Researcher: The target is tubulin-specific chaperone A from leotiomyceta, with the sequence: MAPPSKIAIATGSVLRLVKEEASYHKEIAQQEERITKLEASAGDENKEYTLRQEKQALAETRNVLPSMKTKISAALEKLEEALEANRDGGAEASAEDISKAEEAVAKGKEALGQAS
The binder is a nanobody, numbered sequentially along its chain, and its starting sequence is: QVQLQESGGGLVQAGGSLRLSCAASGRTSSIYAMAWFRQTPGKEREFVAAIILDIGLTLYADSVKGRLTISRGNAKNTVSLQMNVLKPDDTAVYYCAAQADSGSSIKAYWGQGTQVTVSS

A model of the two together, with the target as the first chain:
Amino acid sequence: MAPPSKIAIATGSVLRLVKEEASYHKEIAQQEERITKLEASAGDENKEYTLRQEKQALAETRNVLPSMKTKISAALEKLEEALEANRDGGAEASAEDISKAEEAVAKGKEALGQAS
Amino acid sequence: QVQLQESGGGLVQAGGSLRLSCAASGRTSSIYAMAWFRQTPGKEREFVAAIILDIGLTLYADSVKGRLTISRGNAKNTVSLQMNVLKPDDTAVYYCAAQADSGSSIKAYWGQGTQVTVSS
Repeated sequence: MAPPSKIAIATGSVLRLVKEEASYHKEIAQQEERITKLEASAGDENKEYTLRQEKQALAETRNVLPSMKTKISAALEKLEEALEANRDGGAEASAEDISKAEEAVAKGKEALGQAS
Repeated sequence: QVQLQESGGGLVQAGGSLRLSCAASGRTSSIYAMAWFRQTPGKEREFVAAIILDIGLTLYADSVKGRLTISRGNAKNTVSLQMNVLKPDDTAVYYCAAQADSGSSIKAYWGQGTQVTVSS
């Protein structure tokens, strides 16, 4: 098996980061829902500790998002640089790798809120 | 209907290490987070560390950061707390907690606690 191209490596990095960032958004939604349920419940003697812990977890999960967006932006920049270099230096990357890279660029831009 | 069992507590000299473990049994499929708290007599329970099981994100109190490490165990719904460079101030009863979401309600479950004593 040939070693992966620079484009294929950069594509994988973007896709993994986008997927990871999406999982944090899903967790945040679940955390918000659980907090709402907890605040509405009659609760027991442990409700206060449980609610404090869940709010702390929500805050920490939210705090990951700025670093994730920074990592996605950097990975996307590297992927776009690799695509430009491939066009300038001849087409050494396969058509399949280029197609997957373009899809990853679109997903990365969507994750950053830059797609239109 | 979740039961938690802590183990690994004991007496250790300052600077030493201990590893606490907590296993959840019963209706564990809805557990989404597990945590460690500690308590000294006359004080409220103090948060130590937590892990969000699905994403593996760990949280720590500032007082233990860098010395205590929470991790998921090999068995599902088992967590451990690696405690290094222990200080007399770490002396407390350590409680395992599990948070569960059954869809209709959120419940917290607590273990009976395990004593950790750090001698100077």
Structures and outcomes alike in what follows are likely but unverified predictions from a structural model, not measurements. The starting design is the first parent. What happens with the mutation A33Q, in CDR1?

Modeller: A33Q is predicted to be advantageous, and the mutant becomes the new parent. In the starting design, A33 has no lasting contact with the target. Q33 hydrogen-bonds to the target's Q53. Around it, A108 of the binder now touches the target's N46, while R45 loses Y49 and W110 loses its packing against N46. The likely reason for the gain is that a polar amide suits a polar neighbour such as Q53, where alanine's small methyl group offers nothing to bond with.

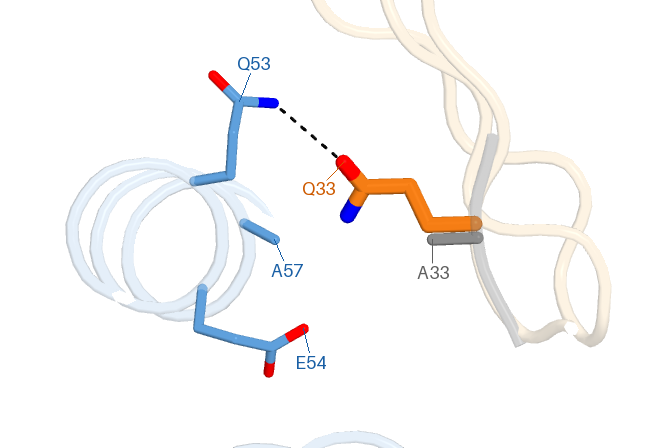
A33Q, with the old side chain in gray, the new one in orange and the target's Q53, E54 and A57 in blue. Dashes in these pictures mark polar contacts in a single prediction; only those that persist from model to model count as bonds in the text.

Researcher: With Q33 in the parent, what about A50P in CDR2 together with Q99R in CDR3?

Modeller: The pair is predicted to be very damaging, so the parent stays. A50 makes only slight contact with the target's Q53, and P50 makes none that lasts. Q99 rests on the target's T50; R99 keeps that and adds a hydrogen bond to Q53. Elsewhere, F37 loses Q53, I52 loses A57 and L57 loses V64. Proline is rigid and may disturb the backbone of CDR2, but the two mutations come together, so neither can be singled out.

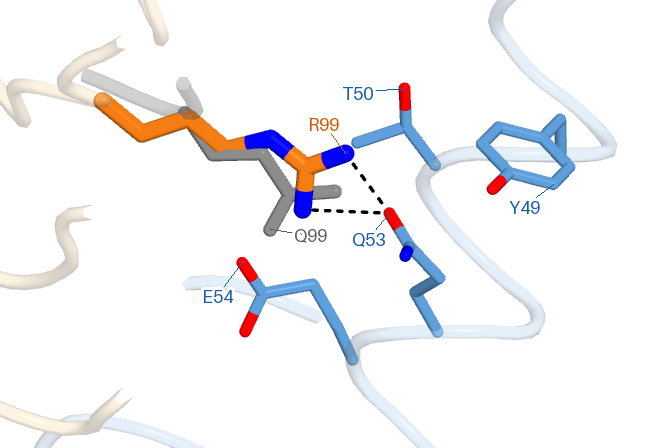
Q99R, with the target's Y49, T50, Q53 and E54.

Researcher: And L57R with L59I, both in CDR2?

Modeller: This mutant ranks far lower in the predictions and is set aside. In the parent, L57 lies against E60, T61 and V64 of the target, and L59 against A57 and E60. R57 leaves all of its old neighbours and touches Y24 instead, whereas I59 keeps its contacts and adds Q56. A long, charged arginine is probably a poor replacement for a leucine seated beside V64. That points towards L57R, though the pair doesn't prove it.

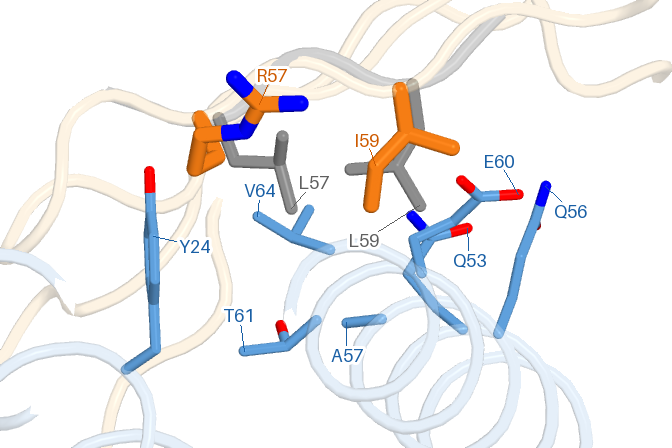
L57R and L59I, with the target's Y24, Q53, Q56, A57, E60, T61 and V64.

Researcher: What if four mutations go in at once: Y32L in CDR1, D54E and I55V in CDR2, and G103A in CDR3?

Modeller: Together they are predicted to be harmful, and the parent is unchanged. Y32 rests on the target's R34 and E54 and hydrogen-bonds to that E54; L32 keeps only R34. The binder's D54 sits near the target's E27, acid facing acid, and the mutation to glutamate keeps the negative charge there. V55 holds the same neighbours as I55: S23, Y24 and E27. A103 loses the backbone hydrogen bond that G103 makes to K37, and D101 loses both R34 and its salt bridge with K37. I106 gives up K37 but gains T50 and E54, and A108 gains Y49. The lost polar and charged contacts probably outweigh the new ones, but the blame can't be divided among the four.

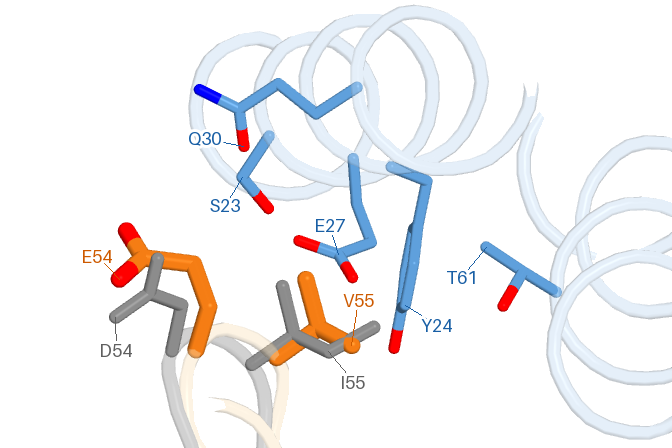
I55V and D54E, with the target's S23, Y24, E27, Q30 and T61.

Researcher: Next, Y32T in CDR1 with I55Y in CDR2?

Modeller: It is predicted to be strongly harmful, and the parent remains. The model doesn't place this mutant reliably, so there are no new contacts to interpret. What is at stake is clear from the parent: Y32 with R34 and E54 of the target, and I55 with S23, Y24 and E27. Threonine is much smaller than tyrosine and has no ring, while tyrosine is bulkier than isoleucine. Either change could upset the fit, and nothing here separates them.

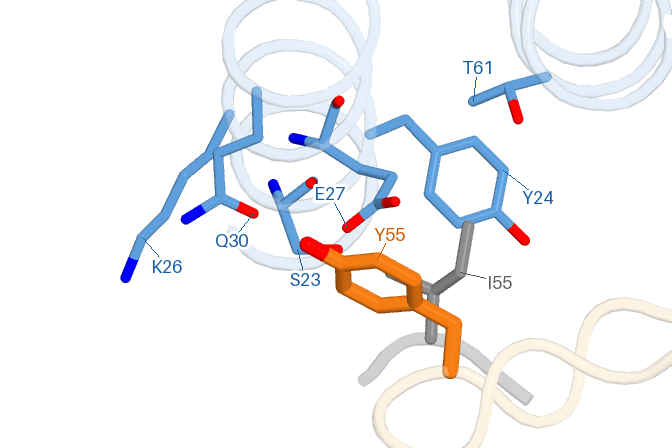
I55Y laid onto the earlier design's pose, with the target's S23, Y24, K26, E27, Q30 and T61.

Researcher: Take position 32 by itself, then. What does Y32D do?

Modeller: Y32D is predicted to be very damaging, and the parent keeps Y32. The binder settles in a different pose, where D32 forms a salt bridge with the target's K6 and the tyrosine's contacts with R34 and E54 are gone. As the only mutation, it carries the whole effect. A plausible reason is that aspartate brings a negative charge to a spot beside the acidic E54 and lacks the tyrosine's ring.

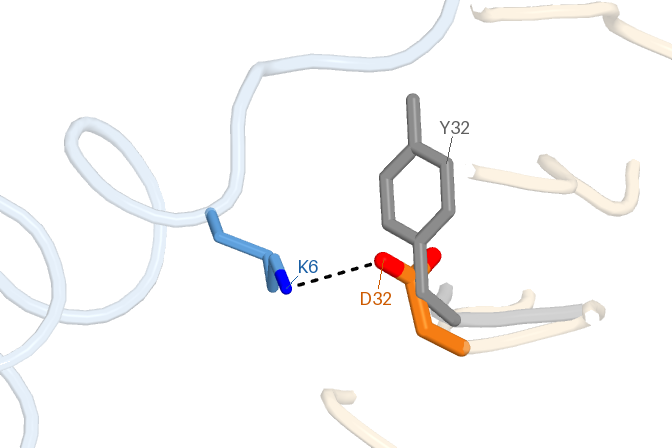
Y32D, with the old binder laid onto the new pose and the target's K6 drawn.

Researcher: What about A50S with I55T, both in CDR2?

Modeller: That mutant ranks much lower in the predictions, so it isn't carried forward. S50 keeps the same slight contact with Q53 that A50 has. T55 still touches the target's Y24 and E27 but loses S23. Further away, Q33 loses its hydrogen bond to Q53, I52 loses A57 and Q99 loses T50. Threonine is smaller and more polar than isoleucine, which may loosen this greasy contact, but the serine could share the blame.

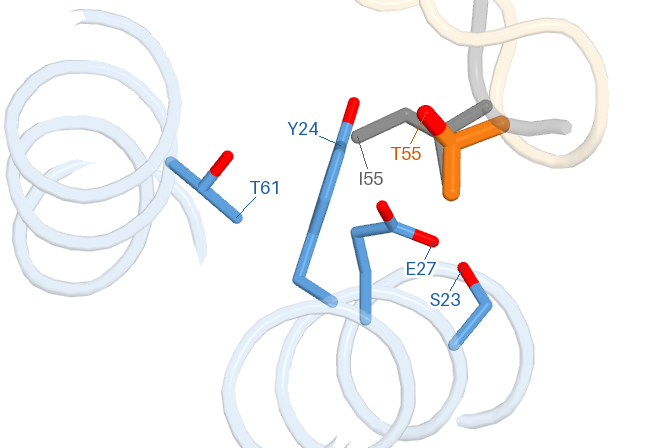
I55T, with the target's S23, Y24, E27 and T61.

Researcher: And Y32L in CDR1 with I106N in CDR3?

Modeller: The prediction is a large step down, and the parent stands. Once more the model gives no reliable placement, so the loss can't be read from new contacts. In the parent, Y32 bonds to E54 and I106 lies against R34, K37 and L38 of the target. Leucine can't make the tyrosine's side-chain hydrogen bond, and asparagine swaps a greasy side chain for a polar one. Either could matter.

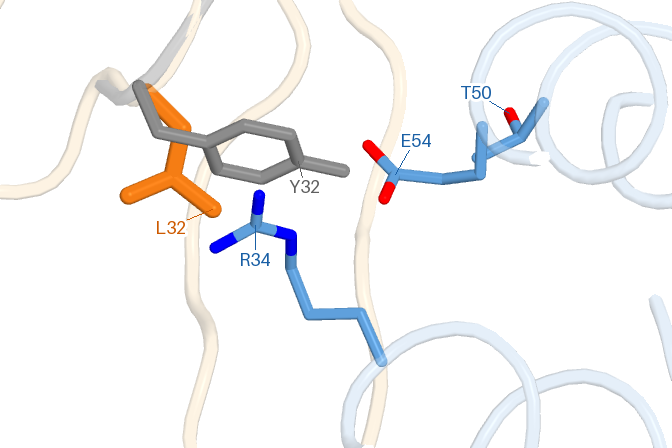
Y32L laid onto the earlier design's pose, with the target's R34, T50 and E54.

Researcher: I55V on its own?

Modeller: I55V is predicted to be harmless, neither better nor worse in any clear way, and the parent keeps I55. V55 touches the same target residues, S23, Y24 and E27. Valine is only slightly smaller than isoleucine and just as greasy, which probably explains why so little changes.

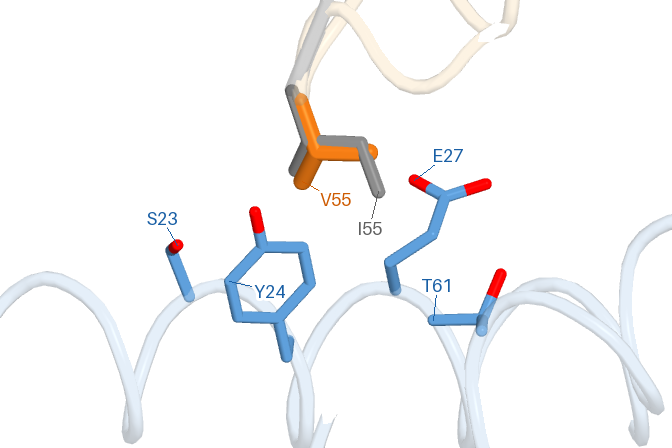
I55V, with the target's S23, Y24, E27 and T61.

Researcher: Back to CDR1. What does Q33R do?

Modeller: Q33R is predicted to be damaging, so Q33 stays in the parent. On paper the local contact looks richer: the side chain of R33 hydrogen-bonds to both the side chain and the backbone of the target's Q53, and also rests against it. But F37 loses Q53, I52 loses A57 and Q99 loses T50. Arginine is larger than glutamine and charged, so it may win its own bonds at its neighbours' expense.

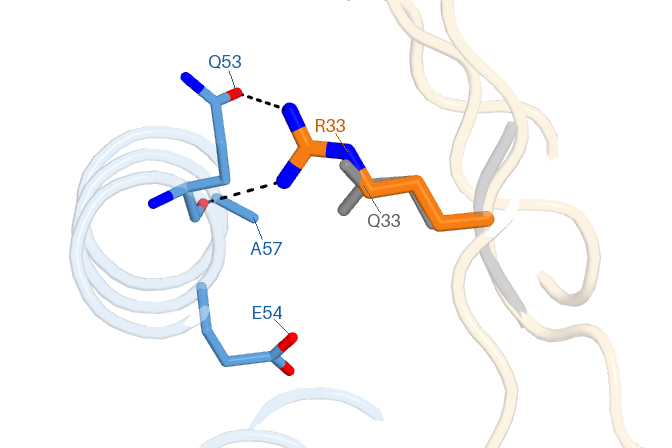
Q33R, with the target's Q53, E54 and A57.

Researcher: Then D101E with A108L, both in CDR3?

Modeller: This pair is predicted to be helpful, and the mutant becomes the parent, now with Q33, E101 and L108. D101 touches R34 and forms a salt bridge with K37; E101 forms salt bridges with both. L108 keeps the contact A108 has with N46 and adds a hydrogen bond from its own backbone. R45 regains Y49, with a backbone hydrogen bond as well, and F47 gains Q56, while Q99 loses T50. The longer acid probably suits two basic partners, but the share due to A108L is unknown.

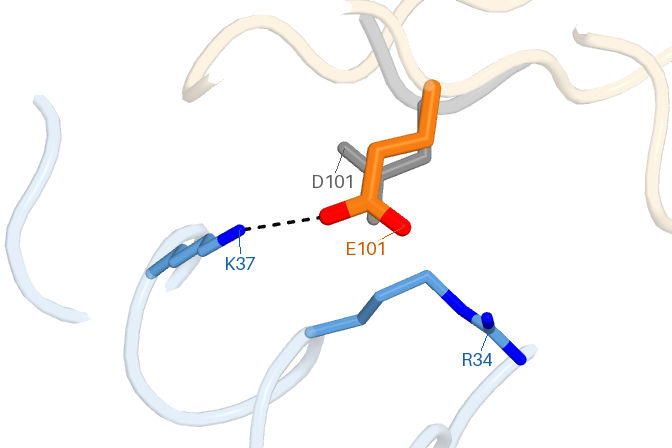
D101E, with the target's R34 and K37.

Researcher: On that parent, what about D54S, L57S and T58W in CDR2 with I106M in CDR3?

Modeller: The four together are predicted to be severely damaging, and the parent is kept. The mutant has no dependable pose, so its contacts explain nothing. In the parent, D54 sits near the like-charged E27, L57 covers E60, T61 and V64, T58 only grazes E60, and I106 lies on R34, K37 and L38. Serine is small and polar, a doubtful substitute for L57, but no single mutation can be held responsible.

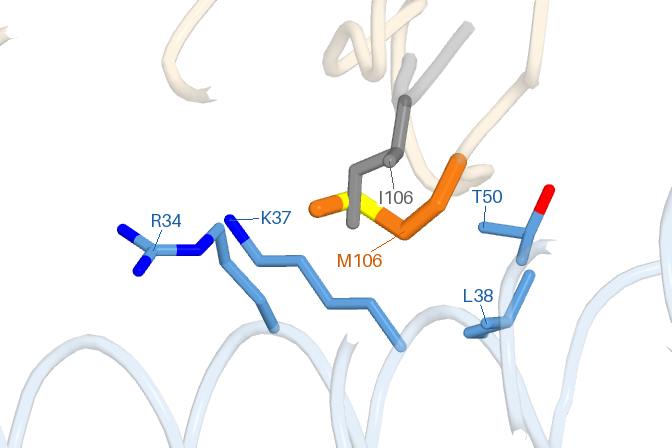
I106M, with the target's R34, K37, L38 and T50.

Researcher: I55L by itself?

Modeller: I55L is predicted to be tolerated, with no clear change in rank, and the parent retains I55. L55 meets the same S23, Y24 and E27. Leucine and isoleucine are equal in size and both greasy, so the even result is unsurprising.

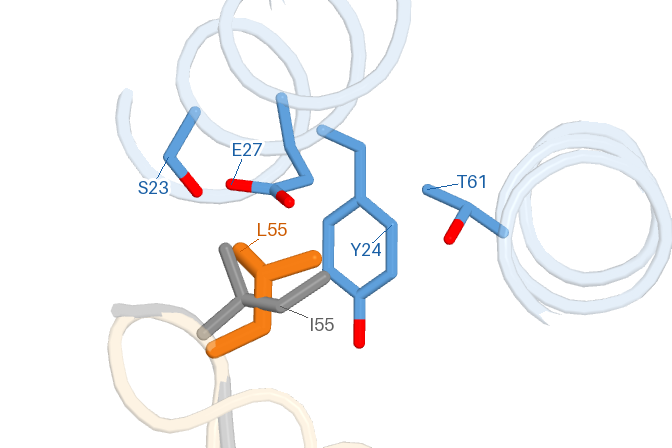
I55L, with the target's S23, Y24, E27 and T61.

Researcher: Y32R in CDR1 with Q99L in CDR3?

Modeller: Overall the pair is predicted to be harmless, and neither mutation is carried forward. R32 gives up the tyrosine's hydrogen bond to E54 and sits against R34, another positive charge. Q99 loses its own hydrogen bond to E54, but L99 now rests on T50, Q53 and E54, and L108 gains T50. E101 loses its salt bridge with K37, and I106 loses K37 and L38. Gains and losses may cancel, so this doesn't show that either mutation is neutral alone.

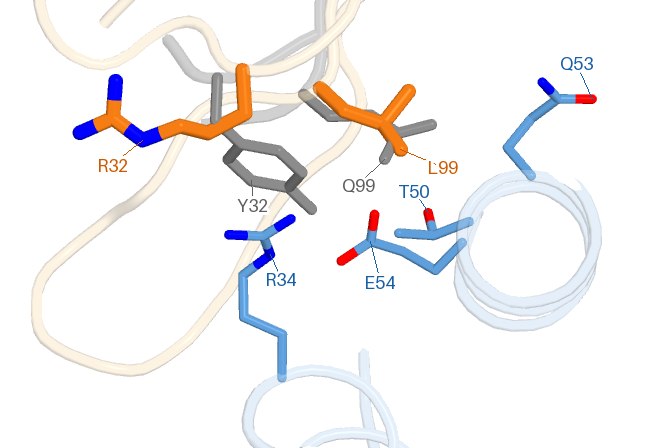
Q99L and Y32R, with the target's R34, T50, Q53 and E54.

Researcher: Now D54Y, I55L and T58S in CDR2, plus Q99L in CDR3?

Modeller: This mutant ranks higher in the predictions and becomes the parent, with all four mutations. Y54 replaces an acid near the target's E27 and lies against S23 and K26. L55 keeps the usual S23, Y24 and E27. S58 loses a faint touch on E60, and L99 trades a hydrogen bond to E54 for contact with Q53. The binder's E44 gains a salt bridge with R52, while L59 loses A57 and L108 loses its packing on N46. Removing the acid from beside E27 is a likely contributor, though the group doesn't isolate it.

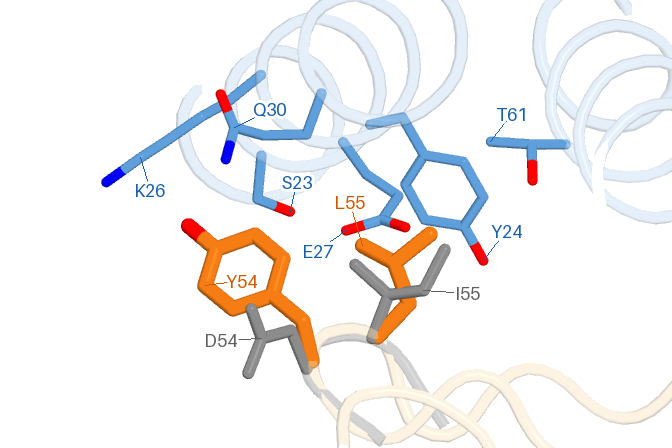
I55L and D54Y, with the target's S23, Y24, K26, E27, Q30 and T61.

Researcher: And I106K in CDR3?

Modeller: I106K is predicted to be tolerated, ranking level with the parent, which keeps I106. K106 leaves R34, K37 and L38 and only brushes the target's D44. E101 loses its salt bridge with K37, and L108 loses its backbone hydrogen bond to N46 but packs on that residue. Lysine probably avoids the positive R34 and K37. Why the lost contacts cost so little isn't clear from the contacts.

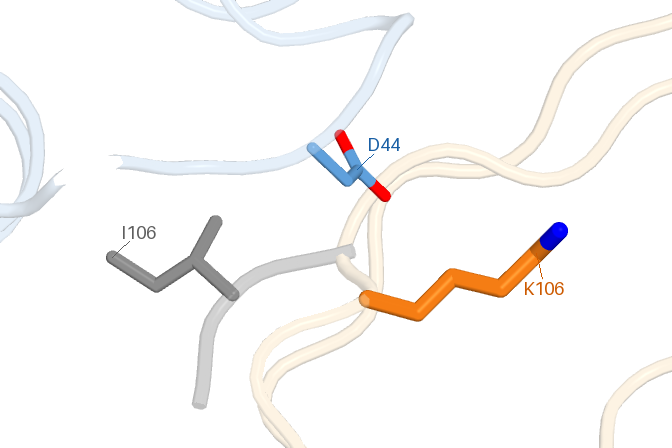
I106K, with the old binder laid onto the new pose and the target's D44 drawn.

Researcher: What does L55I do, now that the parent carries L55?

Modeller: L55I is predicted to be harmless, and L55 stays. I55 holds S23, Y24 and E27 just as before, and nearby L59 merely exchanges Q56 for A57. The two side chains are probably too alike to matter here.

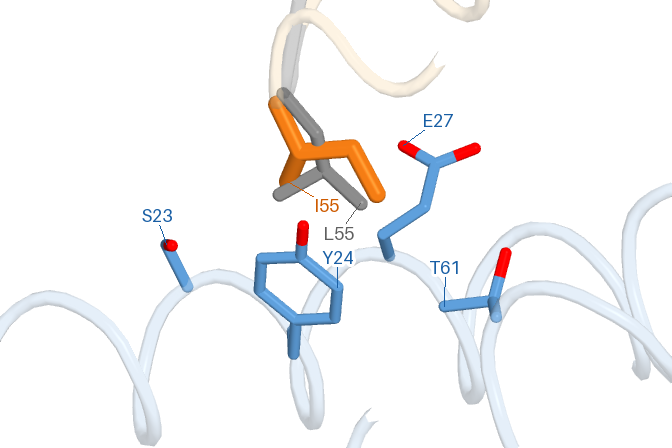
L55I, with the target's S23, Y24, E27 and T61.

Researcher: Y54W in CDR2 with L99K in CDR3?

Modeller: The pair is predicted to be highly damaging, and the parent holds. W54 keeps S23 and K26 and adds E27, with a hydrogen bond. K99 leaves Q53 for T50 and a salt bridge with the target's E54. L59 gains A57, and G103 gains a backbone hydrogen bond to K37. Against that, Q33 loses its bond to Q53, E44 its salt bridge with R52, and I52 its contact with A57. These losses may matter, but the contacts don't fully explain so large a drop, or say which mutation causes it.

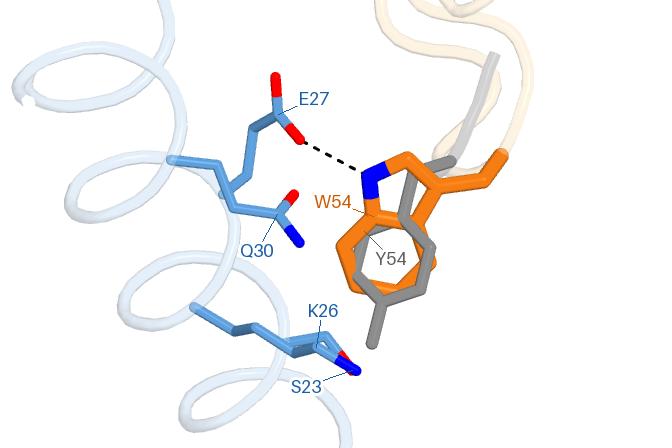
Y54W, with the target's S23, K26, E27 and Q30.

Researcher: Which design stands at the end, and what does this target want from a binder?

Modeller: The best is the parent carrying A33Q, D54Y, I55L, T58S, Q99L, D101E and A108L, predicted to rank far above the starting design. Its sequence is: QVQLQESGGGLVQAGGSLRLSCAASGRTSSIYQMAWFRQTPGKEREFVAAIILYLGLSLYADSVKGRLTISRGNAKNTVSLQMNVLKPDDTAVYYCAALAESGSSIKLYWGQGTQVTVSS

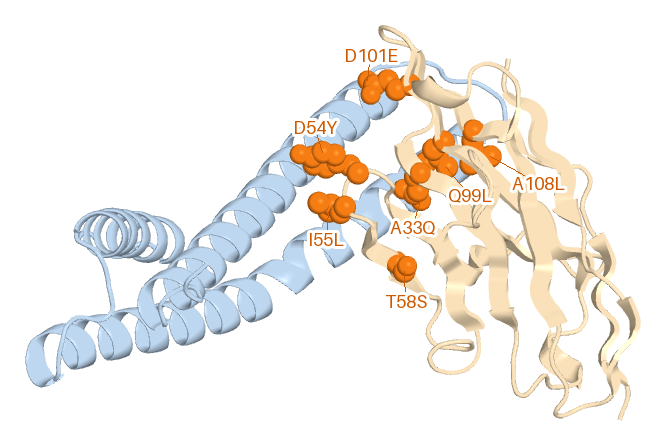
The whole final complex, with the target in pale blue, the binder in pale orange and the side chains that differ from the start as orange spheres.

The predictions favor a greasy CDR2 with few charges. At 55, isoleucine, valine and leucine are interchangeable against S23, Y24 and E27; tyrosine and threonine appear only in losing pairs. L57 is best kept against E60, T61 and V64, since arginine and serine there both belong to mutants that fall far. At 54, tyrosine comes in with a winning group and avoids setting an acid beside E27, while tryptophan appears only in a losing pair.

In CDR1, position 33 wants a neutral, polar side chain for Q53: glutamine beats both alanine and arginine in single mutations. Y32 is worth keeping for R34 and E54. Aspartate alone is very damaging there, and leucine and threonine occur only in losing mutants, though arginine is tolerated alongside Q99L.

In CDR3, an acid at 101 suits the basic R34 and K37, with glutamate favored over aspartate as part of a pair. Leucine at 99 and at 108 also arrives in winning company, whereas arginine and lysine at 99 sit in losing pairs despite their new polar bonds. I106 covers R34, K37 and L38, yet lysine is tolerated there, so that contact seems less critical than it looks.

The broader caution is that an added hydrogen bond or salt bridge isn't enough if neighbouring contacts are lost, as Q33R suggests most directly.